# Fitting a small binder to peptide deformylase

Let's begin with the surface our binder covers. On this peptide deformylase, from the Terrabacteria group, a helix lies beside several strands and loops, forming a patch of hydrophobic side chains mixed with arginines. Every structure and binding effect here is computed, so treat each as a plausible guess rather than a measurement.

Here is the target: MVTVRDSDAAVLRRRSRPIRTVDRTTRQLVADMLVSMRRAQGIGLAAPQVGVPVRLFVADIGRGPLAVVNPRVRRRRGSQVGVEGCLSIPGVYGDVRRARAIEVEGRDLRGRRIVVTSEDLLARVVQHEIDHLNGRPRTSAPPAAPSRAPGGVRPRWPSGTSPWMKRRASSPASPN

And here is our 77-residue starting minibinder: MELDDDRTLELGDLEFDLFDSGDVYLLVVYWKDPDGDERQAIFLIEPDDDPDEVLEEISKDVPPGFDRDAVAEWLKN

Computed backbone of the complex, before any changes:
């Protein structure tokens, strides 16, 4: 895990590169990231946080893993404010404004196009991880009082935000 | 093992990929929902995990009615 206090933390501030081909190396990275995220008791992780500046994130908010290669936000809807912390910035929490729902396109572990729709906590996590991929984590706010950190997790995930991912990105394209 | 890290199983309307990532496996299950859209779920599996416990986790997200014994046997290999 790369932190902002590490001498090599420059990777956290740079824009990550697209993955050209989803292959065994990509799948190995996903597995390693999921293991690292679980060991750190996190619910999201971006590849630059493990020192690999590629456009890949993983998330698991208690309903199973999500992995998205080359994510791009297609739609944003609504607004929410909630507490966020970051595995790369230990001990710092703050309120962050996010879209309440987002639609993200990218690629799955077979390299096929997918669309991931998320709301509430999962949408927050996905936007947080995409900020990491853009080299712009939302950590510039002053440290917030910790009174909000333990209450930021909802007791139940929205049904449409589970690890379900649509493979079909649009109606006109055939699946690969 | 690297040549076989893309093991695939097709069972009815379900498709399973097992990716060997060394210390762990990634299991991906694919299906179609009633609208015709393809869905998938990812599971992180350790080599010593009990296949019945893995199937219990799969059953939470994946449409019911698949041959659990066939999947369990496939996971062991």

The binder meets the target mainly through its strands. Its Phe19, Leu26 and Leu44 rest on the target helix, while its Asp6, Glu15 and Asp17 pair with target arginines. Each variant is made from, and compared with, the best design so far, which we'll call the parent sequence.

## E15V and L44M

The E15V, L44M form of the binder is predicted to grip the target more tightly. On binder strand 2, Val15 gives up a salt bridge and only grazes target Arg110. On strand 4, Met44 touches target Leu34 and Arg38, as leucine did.

The binder shifts, bringing its Phe19 against target Arg24 and Gln28. Flexible methionine may ease that move, but we can't separate the changes. Both go forward.

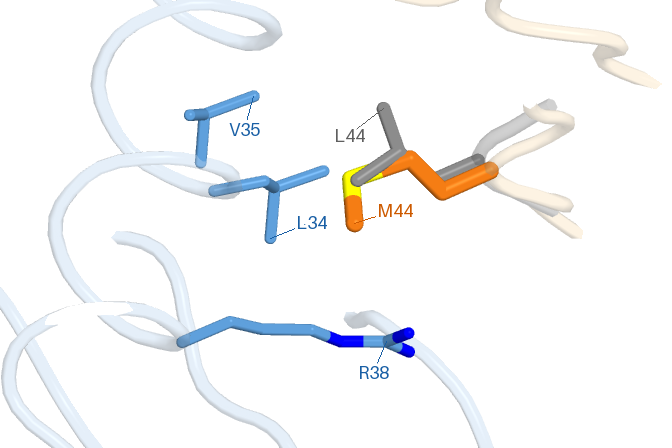
L44M beside target Leu34, Val35 and Arg38, with the old side chain gray, the new one orange and target residues blue. These views use one predicted model apiece and draw its polar contacts as dashes; the text counts only contacts that most of the models share.

## V15Y and D20Q

In the V15Y, D20Q variant, the binder's modelled hold is much weaker. Tyr15 now lies against target Arg110, while position 20, also on strand 2, brushes target Gln28 instead of Arg24. The pose moves, and binder Phe19 leaves both those residues, which may outweigh the tyrosine's added packing.

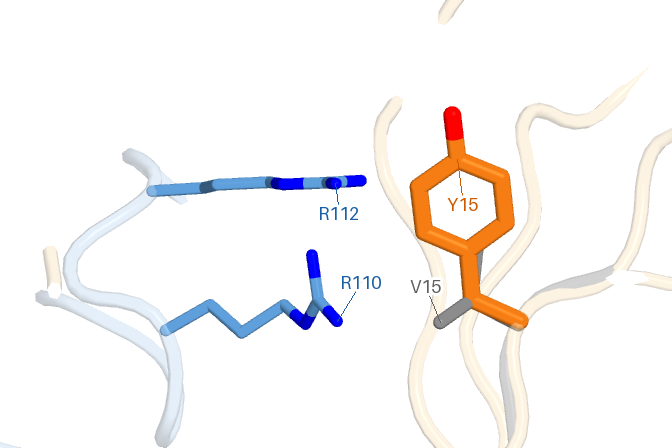
V15Y near target Arg110 and Arg112, with the old binder overlaid on the new pose.

## L3E and D20P

For L3E with D20P, the computed binding verdict is much worse. Binder loop position 3 makes no lasting contact before or after, and position 20 still only skims the target. The contacts explain little, though proline, lacking a backbone NH, may disturb strand 2.

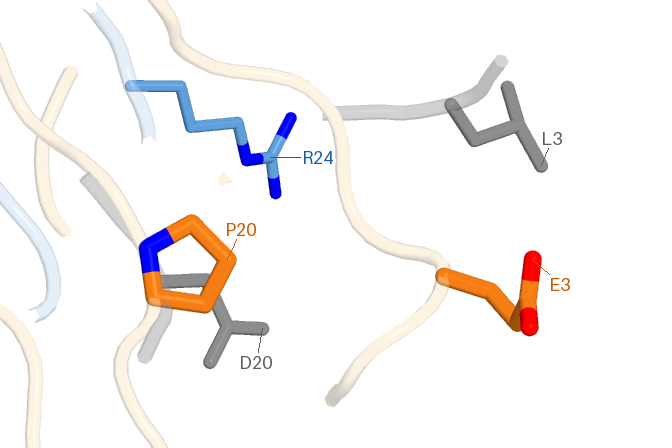
D20P and L3E with target Arg24, the old binder overlaid on the new pose.

## V24I and L26R

Carrying V24I and L26R, the predicted complex appears far less stable. In the parent sequence, loop residue Val24 touches target Val35, and Leu26 on strand 3 covers target Val30 and Ala31. The variant cannot be placed reliably. A likely difficulty is putting a charge on that nonpolar patch, though Ile24 may contribute.

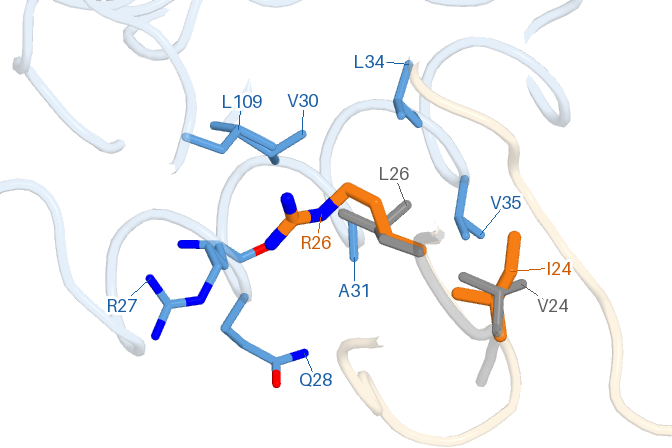
L26R and V24I, overlaid on the earlier pose, near target Val30, Ala31 and Val35.

## F19M and Q40L

The F19M, Q40L form is expected to grip far less tightly. In the parent sequence, Phe19 lies across target Arg24, Arg27 and Gln28, and binder Gln40 on strand 4 hydrogen-bonds to the backbone of target Leu109. No dependable pose emerges for the variant. Methionine lacks the flat ring and leucine lacks the amide, and either loss could matter.

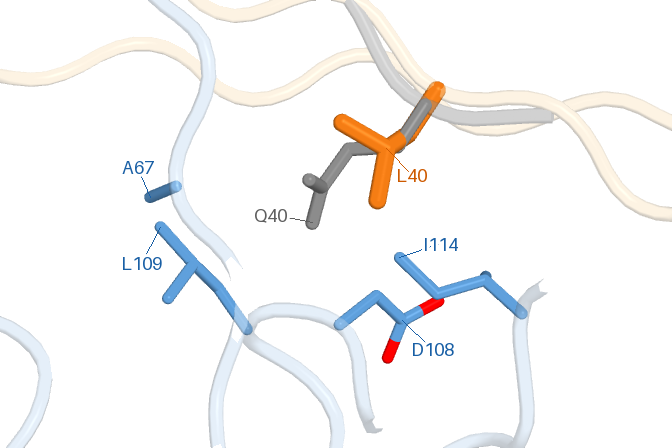
Q40L, overlaid on the earlier pose, among target Ala67, Asp108, Leu109 and Ile114.

## F19A and D23N

With F19A and D23N, the predicted hold is far weaker. Asparagine removes a binder loop charge from beside the like-charged target Asp32, but alanine strips away the ring that covers the target helix. The binder's placement becomes uncertain, perhaps because the lost packing outweighs any electrostatic relief.

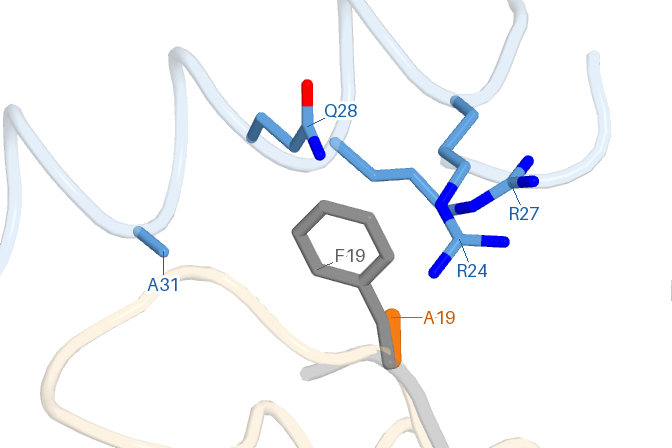
F19A with target Arg24, Arg27, Gln28 and Ala31.

## D6H and D17P

The verdict on D6H with D17P is sharply worsened binding in the prediction. In the parent sequence, Asp6 on strand 1 and Asp17 on strand 2 form salt bridges with target Arg24 and Arg110, respectively. The variant gives no trustworthy pose, plausibly because both acids are gone and proline strains the strand.

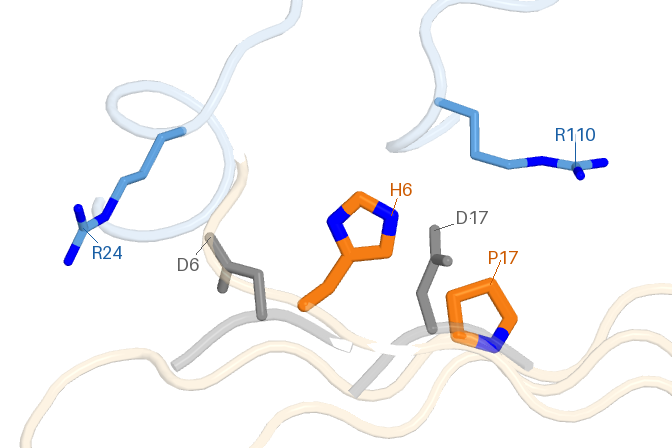
D17P and D6H with target Arg24 and Arg110.

## D6E and V28I

Carrying D6E and V28I, the modelled complex appears more stable. The longer Glu6 pairs with target Arg27 instead of Arg24. On binder strand 3, Ile28 settles against target Leu109, which valine scarcely reached, and binder Gln40 now packs there too. Each change adds a carbon while keeping its chemistry, so either may improve the fit. Both join the parent sequence.

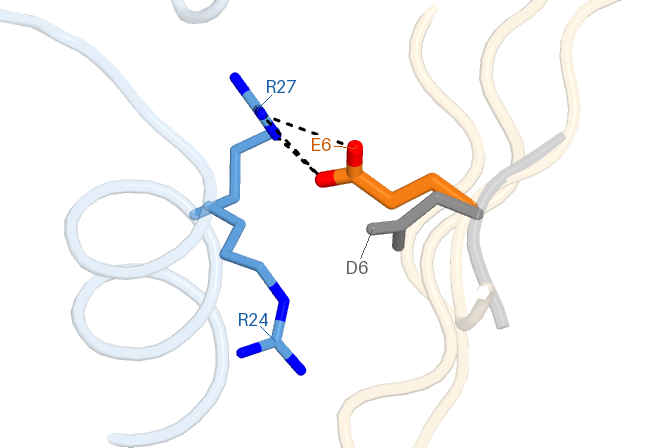
D6E with target Arg24 and Arg27.

## E6Q and Y30F

The E6Q, Y30F form is predicted to grip about as tightly as the parent sequence. The pose shifts, and Gln6 replaces the salt bridge to target Arg27 with a hydrogen bond and packing. On binder strand 3, Phe30 keeps tyrosine's contacts with target Asp108, Leu109 and Arg110, and adds Arg112. Together these look like an even trade, and neither is kept.

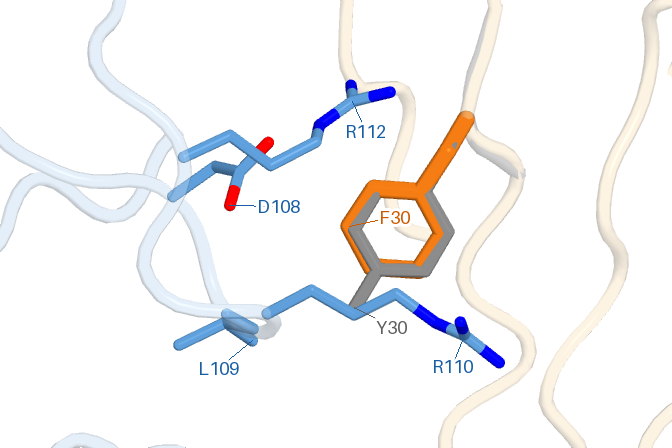
Y30F with target Asp108, Leu109, Arg110 and Arg112, the old binder overlaid on the new pose.

## D23N and L26Y

In the D23N, L26Y variant, the computed hold is much weaker. Again the charge near target Asp32 goes, while a bulky, polar-tipped ring replaces the leucine over target Val30 and Ala31. Crowding is a reasonable suspicion, but we have no reliable pose to check.

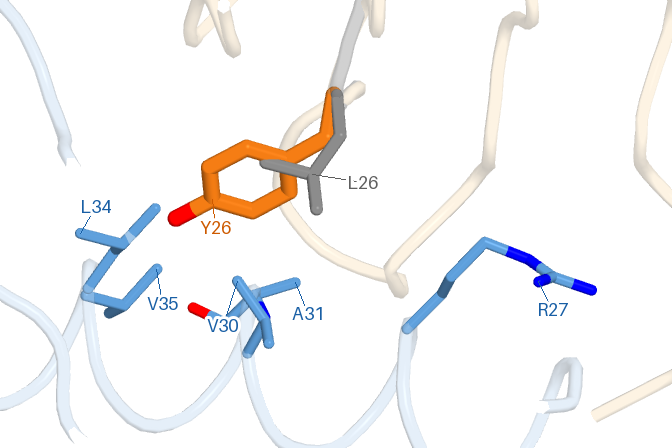
L26Y, overlaid on the earlier pose, near target Val30, Ala31 and Leu34.

## F19L and Y30V

For F19L with Y30V, the predicted binding verdict is far worse. The binder loses two rings, one lying on target Arg27 and Gln28, the other on target Asp108, Leu109 and Arg110. We can no longer say where it sits. Smaller, branched side chains probably cover these surfaces poorly, though we can't tell which loss matters more.

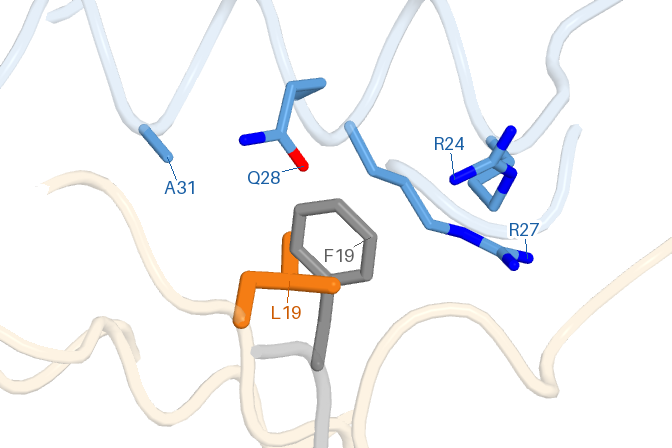
F19L with target Arg24, Arg27, Gln28 and Ala31.

## D23Y and Q40R

Carrying D23Y and Q40R, the computed complex appears less stable. Tyr23 turns a like-charge encounter with target Asp32 into a hydrogen bond and touches target Val35. Binder Arg40 gains a salt bridge to target Asp108 but drops the bond to the backbone of target Leu109.

Meanwhile the binder shifts: its Tyr30, Glu38 and Ile42 lose packing against target Asp108, Arg112 and Ala67, respectively. Attractive local contacts seem to come at a greater cost elsewhere.

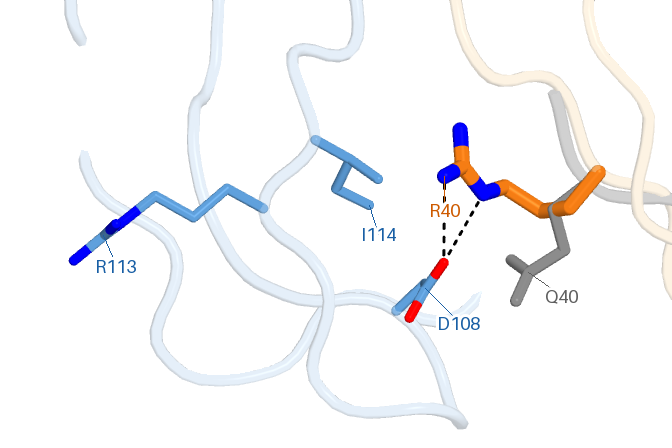
Q40R with target Asp108, Arg113 and Ile114, the old binder overlaid on the new pose.

## L26Y and D61K

The L26Y, D61K form is expected to grip much less tightly. In the parent sequence, Asp61 on helix 1 merely brushes target Arg63, whereas binder Leu26 rests on target Val30 and Ala31. As with the earlier L26Y variant, the pose is unresolved. That repetition points toward the tyrosine, although it isn't tested alone.

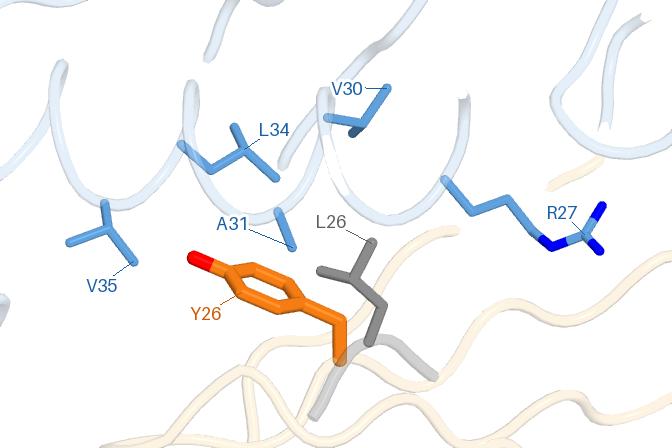
L26Y near target Val30, Ala31 and Leu34.

## E38N and D61R

In the E38N, D61R variant, the binder's predicted hold is stronger. On strand 4, Asn38 exchanges a salt bridge with target Arg112 for a hydrogen bond, keeps the packing, and also bonds to the backbone of target Arg113. Binder Arg61 reaches a target loop that aspartate hardly met, resting on its Gly64 and hydrogen-bonding to the backbone of its Pro65.

Each change adds a bond to the target's main chain, which may explain the gain. Both are kept.

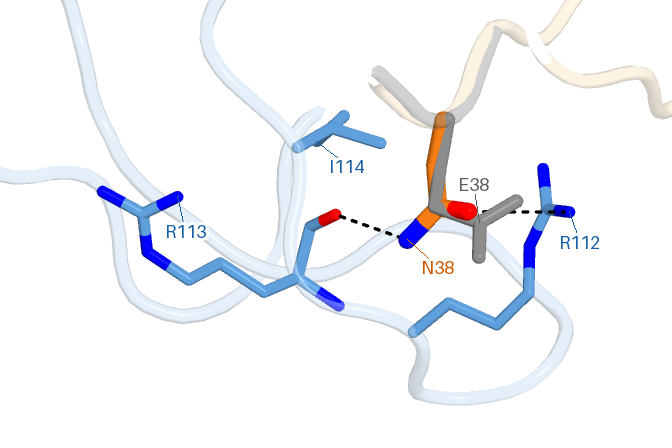
E38N with target Arg112, Arg113 and Ile114.

## Y30F and R39M

For Y30F with R39M, the modelled binding verdict is roughly steady. Phe30 covers target Asp108, Leu109, Arg110 and Arg112, just as tyrosine does, again suggesting that the hydroxyl matters little. Position 39, on binder strand 4, keeps its backbone hydrogen bond to target Arg112, which may be why methionine serves as well. The parent sequence stays.

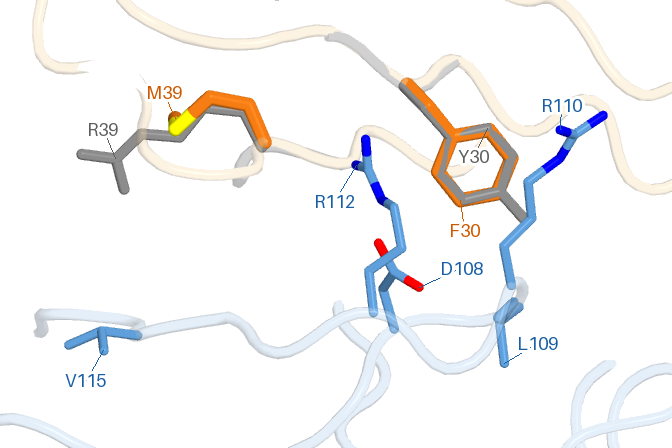
Y30F and R39M with target Asp108, Leu109, Arg110, Arg112 and Val115.

## What this target wants

The best design carries D6E, E15V, V28I, E38N, L44M and D61R. It is predicted to bind far better than the start, with a confidently modelled interface.

Here is its sequence: MELDDERTLELGDLVFDLFDSGDVYLLIVYWKDPDGDNRQAIFMIEPDDDPDEVLEEISKRVPPGFDRDAVAEWLKN

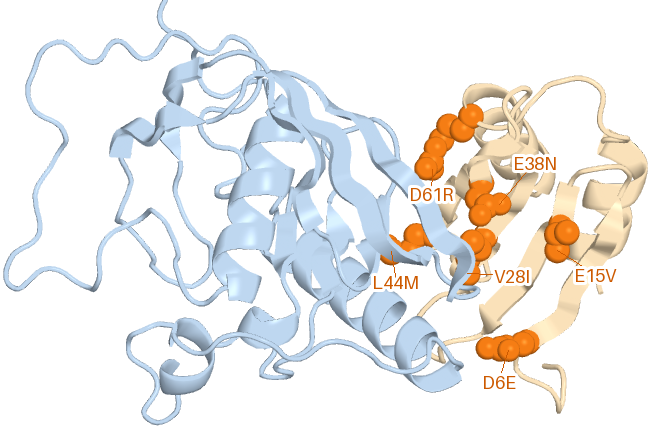
The final complex, target pale blue and binder pale orange, with side chains that differ from the start as orange spheres.

Along the target helix, the predictions favor an aromatic ring at binder position 19 and leucine at 26, flanked by nonpolar Val24 and Met44. Around target Leu109, they favor binder Ile28, either tyrosine or phenylalanine at 30, and Gln40, with Ile42 covering target Pro65 and Ala67.

For polar contacts, the favored design pairs binder Asp17 with target Arg110 and binder Glu6 with target Arg27, though glutamine seems tolerated at 6. Its Asn38, Gln40 and Arg61 all hydrogen-bond to the target backbone.

Because the changes come in pairs, these preferences remain inferences. Still, the predictions argue against removing the ring at 19, putting bulk or charge at 26, introducing proline into strand 2, or gaining a salt bridge at the expense of the surrounding packing.